# Reading a Helical Binder Against a Winged Helix Protein

## The target and its site

The target is an ArnR1-like winged helix-turn-helix domain-containing protein from a Nitrososphaerota archaeon. Proteins with this fold commonly bind DNA. The sequence used here may be one domain of a longer chain.

Target sequence: MIRRSKLEVFMDIMKVVAEEREMRRTRIMYKANLAWKVLNEALDSMEKRGMLQSEETPSGVFVKLTPTGKEILDRFCEVESVFVERTDAAIQLMYPTTKMNALR

The binder is an 80-residue minibinder with two helices that lie against the target.

Starting binder sequence: MKKKLEKKIKKVAKIILELAVYIKQLKALIEAAENADDGDDEERDEYIEKLREIRDSAEDLFMDQMIIYVKLERELKKAQ

Folding the sequences together gives this model.
Amino acid sequence: MIRRSKLEVFMDIMKVVAEEREMRRTRIMYKANLAWKVLNEALDSMEKRGMLQSEETPSGVFVKLTPTGKEILDRFCEVESVFVERTDAAIQLMYPTTKMNALR
Amino acid sequence: MKKKLEKKIKKVAKIILELAVYIKQLKALIEAAENADDGDDEERDEYIEKLREIRDSAEDLFMDQMIIYVKLERELKKAQ
């Protein structure tokens, strides 16, 4: 993938941060393979939406998922097959209008 | 109150799935246009940029609906 969309960047960041309880911004940058400016813009946007929070400690600033962020990541993984599968026919077969309702 | 929450959740879930399909279709169109080698760069570049703007808007809406969805699920849990 040469250039990730805004949503792809958000989901990659969430997947990386979810690997540990909390993570430094520089570690997220390396694991998500993002330029520093792109990372910080994405983190600021996600924090404004309540998906992440920053924690200042004597050893630095750490990022963690909020409960909302964790729930969004869980739901995204449920619909990710729509984004990952490369066939339109598979999408049509998988998603009658009741798929998310059936999860309840 | 519980019935209203369940109806709203179903509506938001449908919107999320429709947006996911739409975003995937936009990404496919963008990829196809980026891979075309027709030599008419200005018109193709303008088309790609318009598709990217539409994709970005759809992705913002997708994320906002996801947030609404998870908040509604929390409210439903409280009502049970």

The target's site mixes greasy and charged patches. F10, M51, I72, F76, V82 and F83 offer hydrophobic surface, while K6, E8, R49, E71 and R75 supply charge around it. In the starting design, helix 2 of the binder covers most of this ground and helix 1 reaches E8, V82 and F83.

Every structure and every outcome below comes from a structure prediction model; no assay has measured any of it. Each candidate is compared with the parent, the best design so far, and its edits replace the parent only if it is predicted to be better.

## Along helix 2: the charged edge and the greasy middle

Candidate R52Y/R74I. Claim: this variant and the parent bind the target about equally. True or false?

Result: False; the variant is predicted to bind worse, and the parent stays. In the parent, the binder's R52 sits near the target's R3, an unfavorable pairing of like charges, and Y52 makes no steady contact. R74 bonds to the target's T68 and pairs with E71; I74 only grazes T68. Isoleucine carries no charge to pair with E71, which may contribute, but the two edits are not separated.

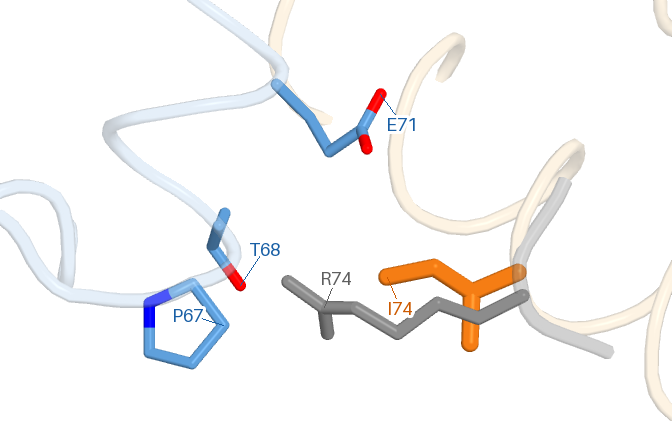
The R74I edit near target residues P67, T68 and E71, with the old side chain gray, the new one orange and the target's residues blue. Only one of the repeated predictions is pictured each time, with dashes for its possible hydrogen bonds; a bond that most other predictions lack is treated as absent in the text.

Candidate M63Y/R74H. Where does it land relative to the parent?

Result: Far below it, by prediction, so neither edit is kept. The parent's M63, midway along helix 2, rests against the target's F10, R49 and M51. With both edits in place the model finds no pose it trusts, so no contacts can be read for Y63 or H74. The cause stays open.

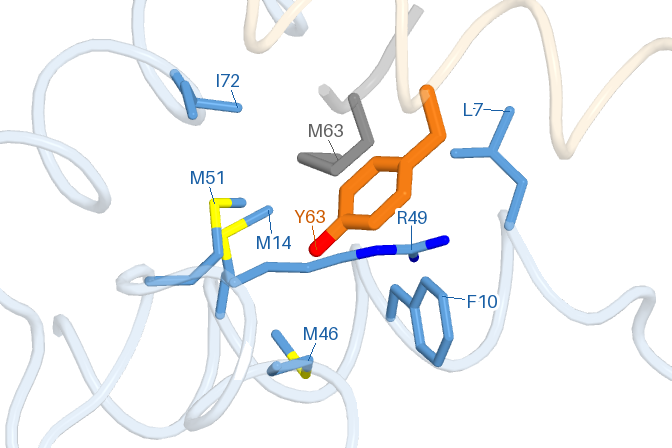
The M63Y edit, with target residues including F10, R49 and M51.

Candidate K24M/I67G. Would it bind the target less well than the parent?

Result: Yes, less well, the model predicts, and the parent is unchanged. M24, on helix 1, still lies against the target's F83, as K24 did. On helix 2, I67 covers R49 and I72, whereas G67 has only a faint touch on I72. Glycine has no side chain to fill that space, a likely but unproven reason. A new salt bridge from the binder's E34 to the target's R3 does not rescue the pair.

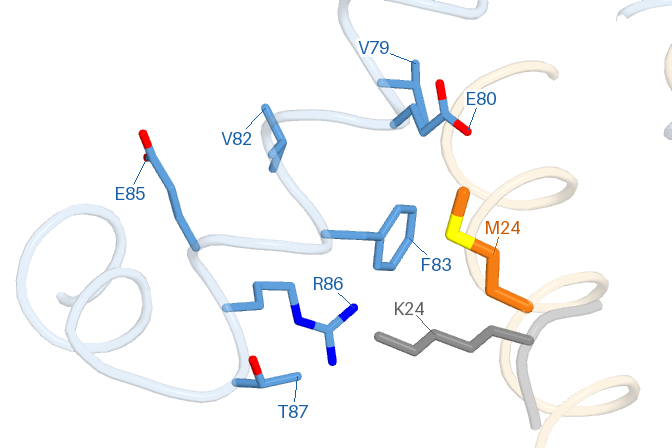
The K24M edit beside target residues V82, F83 and E85.

Candidate M63Y/Y69M. Is this pair harmful or helpful to the complex with the target?

Result: Harmful, with a large predicted loss, and the parent stands. Y63 actually reaches more of the target than M63 did, adding L7 and M11 to F10, R49 and M51. M69 keeps the contact with R75 that Y69 had. Elsewhere, the binder's K27 loses E8 and its D60 loses the salt bridge to R49. Tyrosine's bulk may disturb the fit, though more contacts alone would have suggested otherwise.

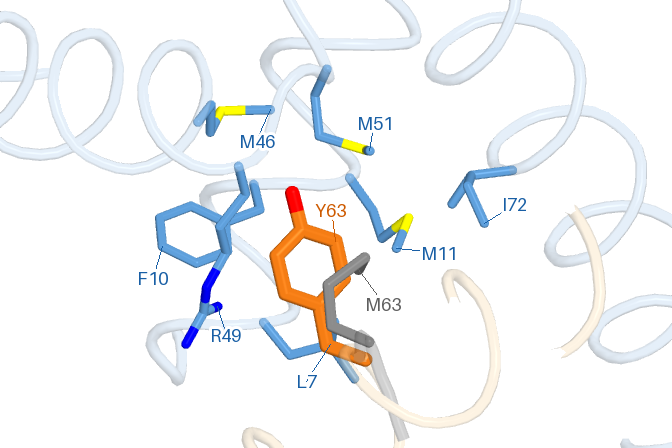
The M63Y edit among target residues L7, F10, M11, R49 and M51.

Candidate M63V/V70N. Predict the consequence for target engagement.

Result: Much weaker engagement, by prediction, and the parent is retained. V63 still meets the target's R49 and M51 but no longer F10. V70 covers E71 and I72 in the parent; N70 instead forms a hydrogen bond to R75. Both edits give up hydrophobic contact, since valine is shorter than methionine and asparagine is polar. That may explain the loss, without showing which edit matters more.

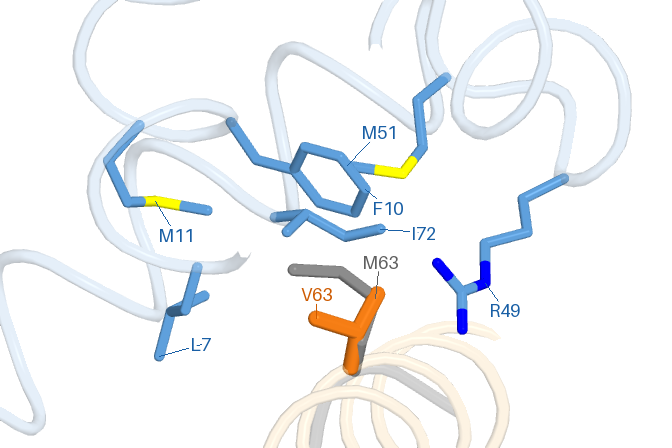
The M63V edit, with target residues including F10, R49 and M51.

## The core of helix 2 and its neighbors

Candidate M63L/M66L. Claim: this variant and the parent bind the target about equally. True or false?

Result: False; the variant is predicted to bind better. L63 and L66 are carried forward in the new parent. L63 meets the same target residues as M63: F10, R49 and M51. L66 keeps I72 and F76 but gives up R75, and the binder's K27 loses E8 as the pose shifts. The contact list therefore does not explain the gain, and the edits share the credit.

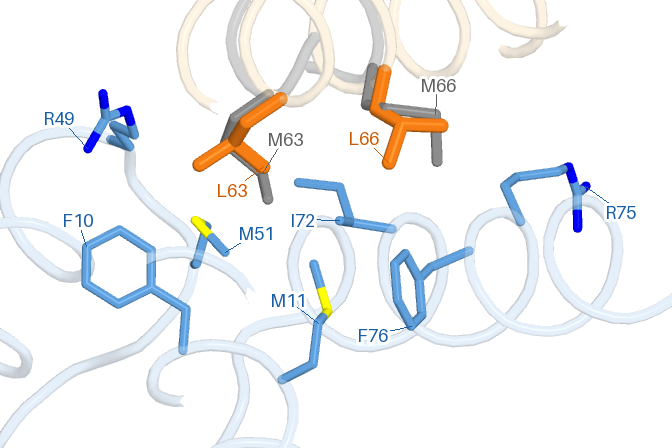
The M63L and M66L edits facing target residues F10, R49, M51, I72 and F76.

Candidate R52W/L63F. Where does it land relative to the parent?

Result: Far below it, the model predicts, and the parent keeps L63. W52 has only a slight touch on the target's R3, where R52 had a closer, like-charged contact. F63 gains L7 and M11 but loses R49, and L66 loses F76 as the pose shifts. The larger, rigid ring at 63 may push neighbors out of place, though W52 could also contribute.

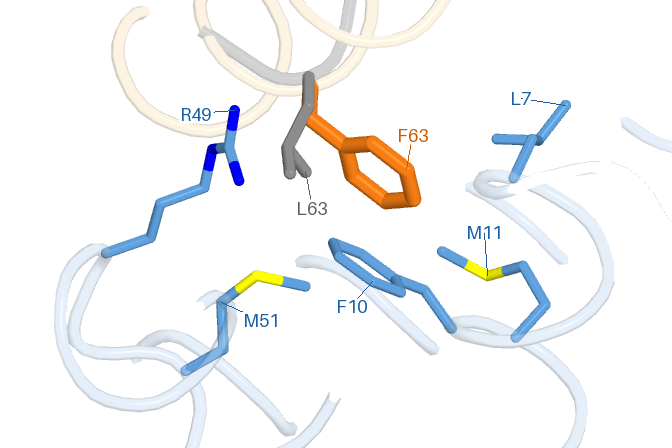
The L63F edit near target residues L7, F10, M11, R49 and M51, with the old binder laid onto the new pose.

Candidate R52E/R74A. Would it bind the target less well than the parent?

Result: No, about as well, by prediction; the parent remains. E52 removes the like charge near the target's R3 but makes no steady contact of its own. A74 loses everything R74 had: the hydrogen bond to T68 and the salt bridge to E71. As a pair, these losses appear affordable, perhaps because both positions lie at the charged edge. A cost from one edit could still be hidden by a benefit from the other.

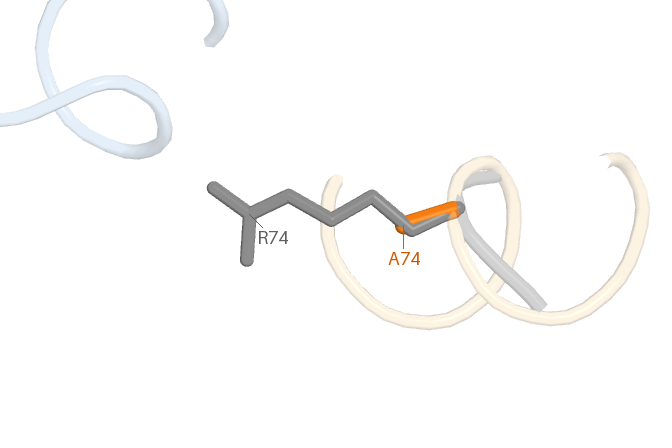
The R74A edit, with the old binder laid onto the new pose and no target residue close enough to be drawn.

Candidate L63Y/L66N. Is this pair harmful or helpful to the complex with the target?

Result: Harmful, and by a wide predicted margin, so both leucines stay. In the parent, L63 covers the target's F10, R49 and M51, while L66 covers I72 and F76. The model finds no trustworthy pose for the variant, so its contacts cannot be described. Putting polar asparagine where leucine faced hydrophobic residues is a plausible part of the problem.

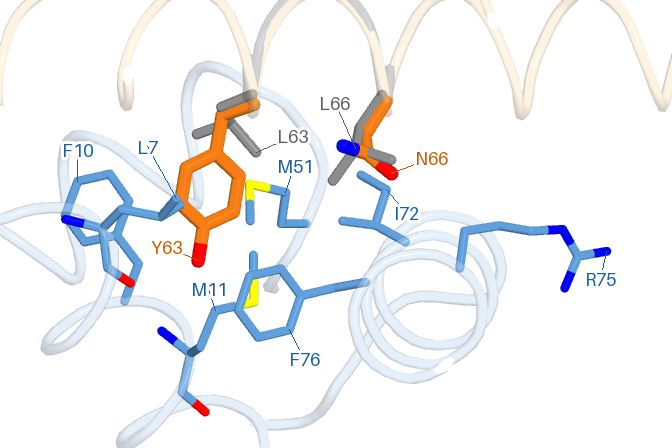
The L63Y and L66N edits, laid onto the earlier design's pose, near target residues F10, M51, I72 and F76.

Candidate A20G/L63E. Predict the consequence for target engagement.

Result: Probably much weaker engagement; the parent is kept. On helix 1, A20 touches the target's F83, and G20 all but loses it. E63 forms a salt bridge with R49 and reaches L7 and F10, but M51 is lost. The binder's I67 also leaves I72 as the pose shifts. One salt bridge may not repay the cost of placing a charge in a greasy patch.

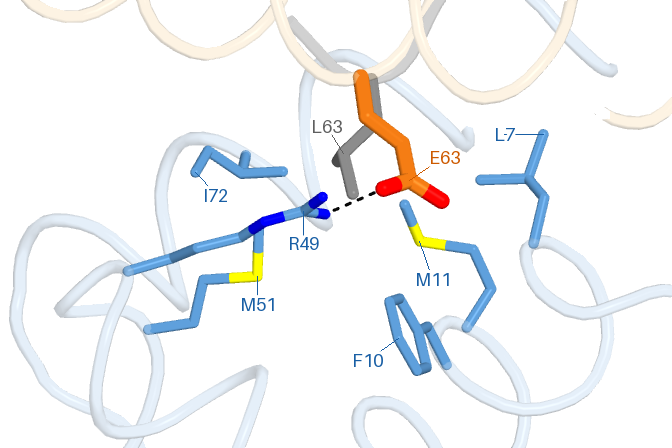
The L63E edit among target residues L7, F10, R49 and M51.

Candidate L66K/R74V. Claim: this variant and the parent bind the target about equally. True or false?

Result: False; the variant is predicted to bind far worse, and the parent stays. L66 lies against the target's I72 and F76, but K66 only grazes I72 and V79. V74 loses R74's contacts with T68 and E71. A charged lysine suits that hydrophobic pocket poorly, which is the likelier reason, since losing the same R74 contacts was tolerated in R52E/R74A.

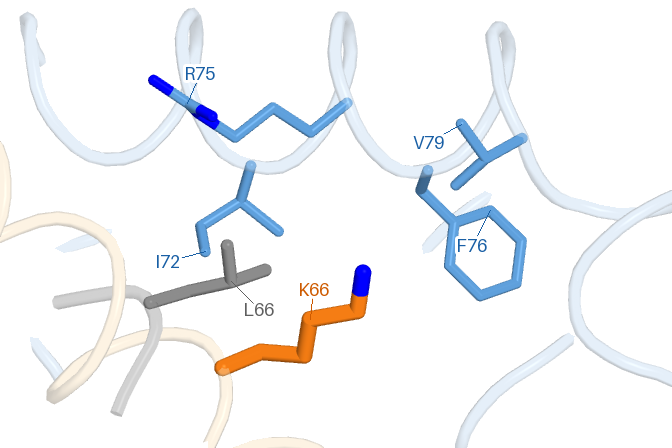
The L66K edit beside target residues I72, R75, F76 and V79.

## Both helices, from the greasy patches to the rim

Candidate L17M/V70Y. Where does it land relative to the parent?

Result: Below it, by prediction, and neither edit is carried forward. On helix 1, L17 hardly meets the target's V79, while M17 reaches M94. On helix 2, Y70 trades I72 for T68 and keeps E71. The pose shifts: L66 loses F76, and R74 loses both T68 and E71. Tyrosine's extra size at 70 may drive this, but new contacts with R3 and K6 complicate the picture.

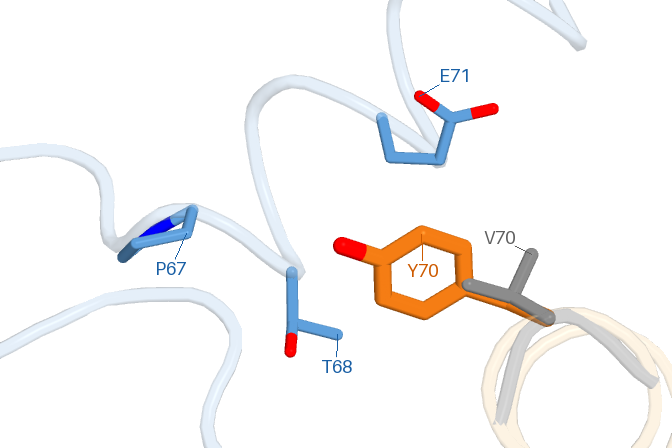
The V70Y edit near target residues P67, T68 and E71, with the old binder laid onto the new pose.

Candidate K24R/L63E. Would it bind the target less well than the parent?

Result: Yes, less well, the model predicts, so K24 and L63 remain. R24 keeps F83 and adds E85 plus a hydrogen bond to the backbone of V82. E63 again pairs with the target's R49 and touches L7 and F10, losing M51. I67 moves to M51, giving up R49 and I72. The added contacts on helix 1 do not offset the change, and a buried charge at 63 is a reasonable suspect.

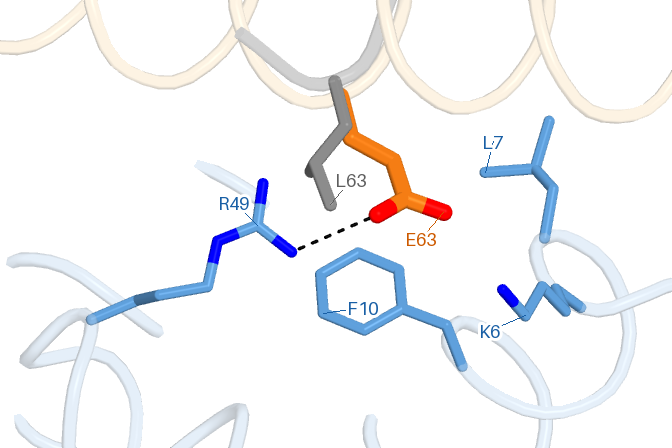
The L63E edit near target residues K6, L7, F10 and R49, with the old binder laid onto the new pose.

Candidate K24E/L63F. Is this pair harmful or helpful to the complex with the target?

Result: Harmful, with another large predicted loss, and the parent is unchanged. E24 still lies against the target's F83, as K24 does. F63 keeps F10 and M51 and adds L7, but loses R49. Phenylalanine's bulk at 63 may again be the difficulty, although the reversed charge at 24 is not ruled out.

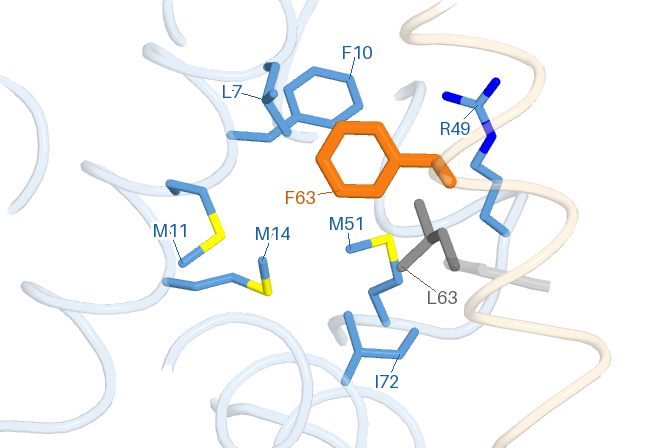
The L63F edit among target residues L7, F10, R49 and M51.

Candidate Q25I/L66V. Predict the consequence for target engagement.

Result: Probably weaker engagement, so the parent keeps Q25 and L66. Q25, on helix 1, has only a marginal touch on the target's M94, and I25 has no steady contact. V66 holds on to I72 but loses F76, and the neighboring F62 loses V79. Valine is smaller than leucine, so it likely fills less of this pocket.

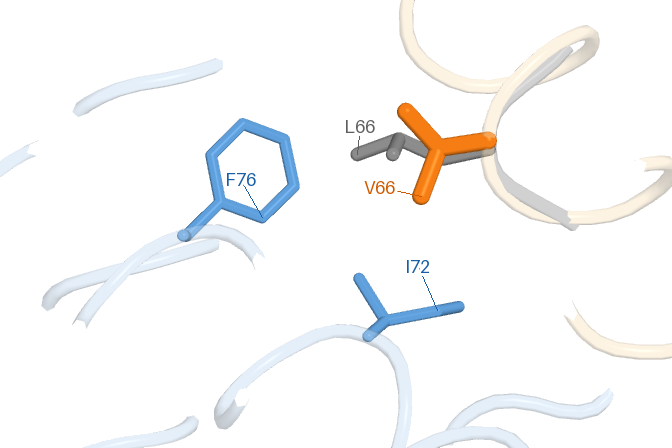
The L66V edit near target residues I72 and F76, with the old binder laid onto the new pose.

## Helix 1 over F83, and the R75 contact

Candidate L17F/A20Y. Claim: this variant and the parent bind the target about equally. True or false?

Result: False; the variant is predicted to bind better, and F17 and Y20 join L63 and L66 in the new parent. L17 had little more than a glancing contact with V79, while F17 covers V82, F83 and R86. A20 touched only F83; Y20 reaches F76, V79, E80 and F83. Larger aromatic side chains probably cover more of this hydrophobic surface, though the pair is not split.

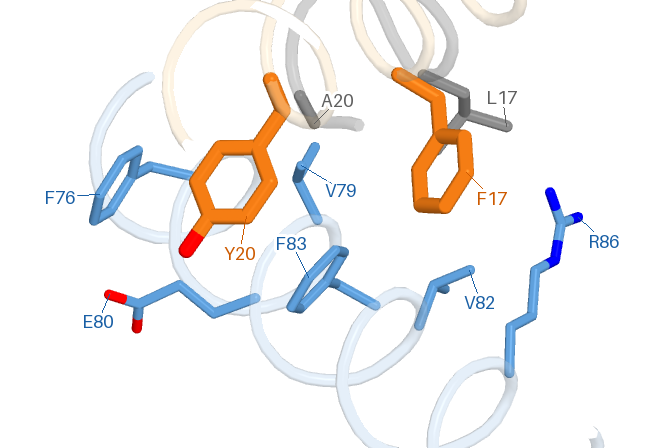
The L17F and A20Y edits over target residues F76, V79, E80, V82, F83 and R86.

Candidate E6K/V21G. Where does it land relative to the parent?

Result: On par, by prediction, and the parent stays. Position 6 makes no steady contact with the target before or after the edit. V21 lies against F83, and G21 nearly loses that contact. F17 gains V79 while losing R86. F17 and Y20 still cover F83, which may be why trimming V21 costs little.

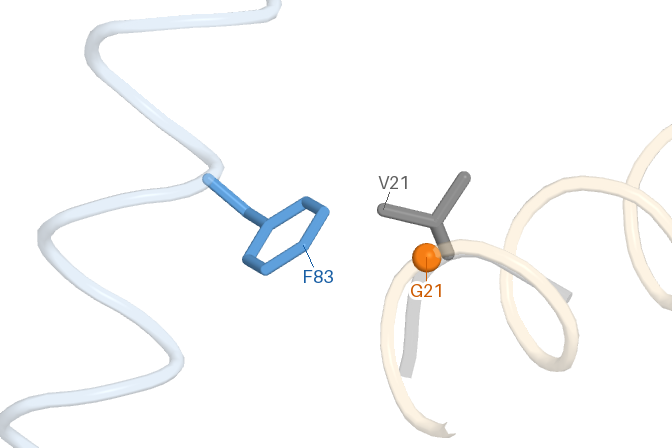
The V21G edit beside target residue F83.

Candidate K24M/Y69L. Would it bind the target less well than the parent?

Result: No, about as well, the model predicts, so the parent is kept. M24 still rests on the target's F83, and L69 still meets R75, as Y69 did. With both contacts preserved, an even outcome is unsurprising. The ring of Y69 seems dispensable here, at least in this pairing.

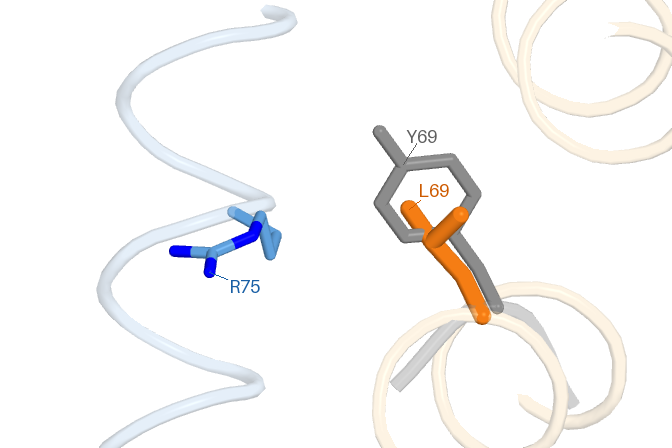
The Y69L edit beside target residue R75.

The overall best is therefore the parent from L17F/A20Y, which differs from the start by L17F, A20Y, M63L and M66L.

Final binder sequence: MKKKLEKKIKKVAKIIFELYVYIKQLKALIEAAENADDGDDEERDEYIEKLREIRDSAEDLFLDQLIIYVKLERELKKAQ

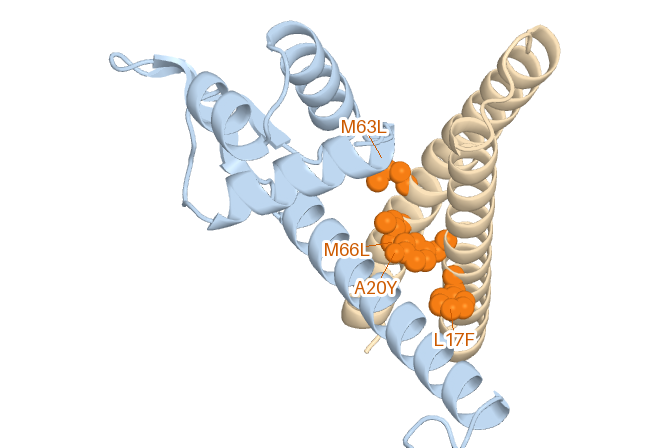
The whole final complex, target pale blue and binder pale orange, with the side chains that differ from the start as orange spheres.

## What this target wants from a binder

The predictions favor a hydrophobic center on helix 2. Position 63, facing the target's F10, R49 and M51, does best with leucine. Valine, phenylalanine, tyrosine and glutamate all appear in weaker candidates, which suggests a need for medium size without charge. Position 66, facing I72 and F76, also favors leucine over valine, asparagine or lysine. Every one of these edits came with a partner, so the preference is a pattern, not an isolated effect.

Nearby, I67 and V70 are best left hydrophobic and close to their present size: glycine at 67, and asparagine or tyrosine at 70, all came with predicted losses, again in pairs.

On helix 1, the predictions favor broad aromatic side chains at 17 and 20, spread over F76, V79, V82 and F83. Position 24 tolerates methionine in the final background, and position 21 appears to tolerate glycine there.

The charged rim is more forgiving. Losing R74's contacts with T68 and E71 need not be costly, and R52 sits near the like-charged R3 without clear benefit. The binder's D60, which pairs with K6 and R49, and E59, which bonds to S5 and L7, match the target's chemistry but were never edited, so their importance remains untested.

What to avoid, then, is charge or excess bulk at 63, polar groups at 66, and judging a design by its number of contacts: Y63 touched more of the target and still fared far worse in the model.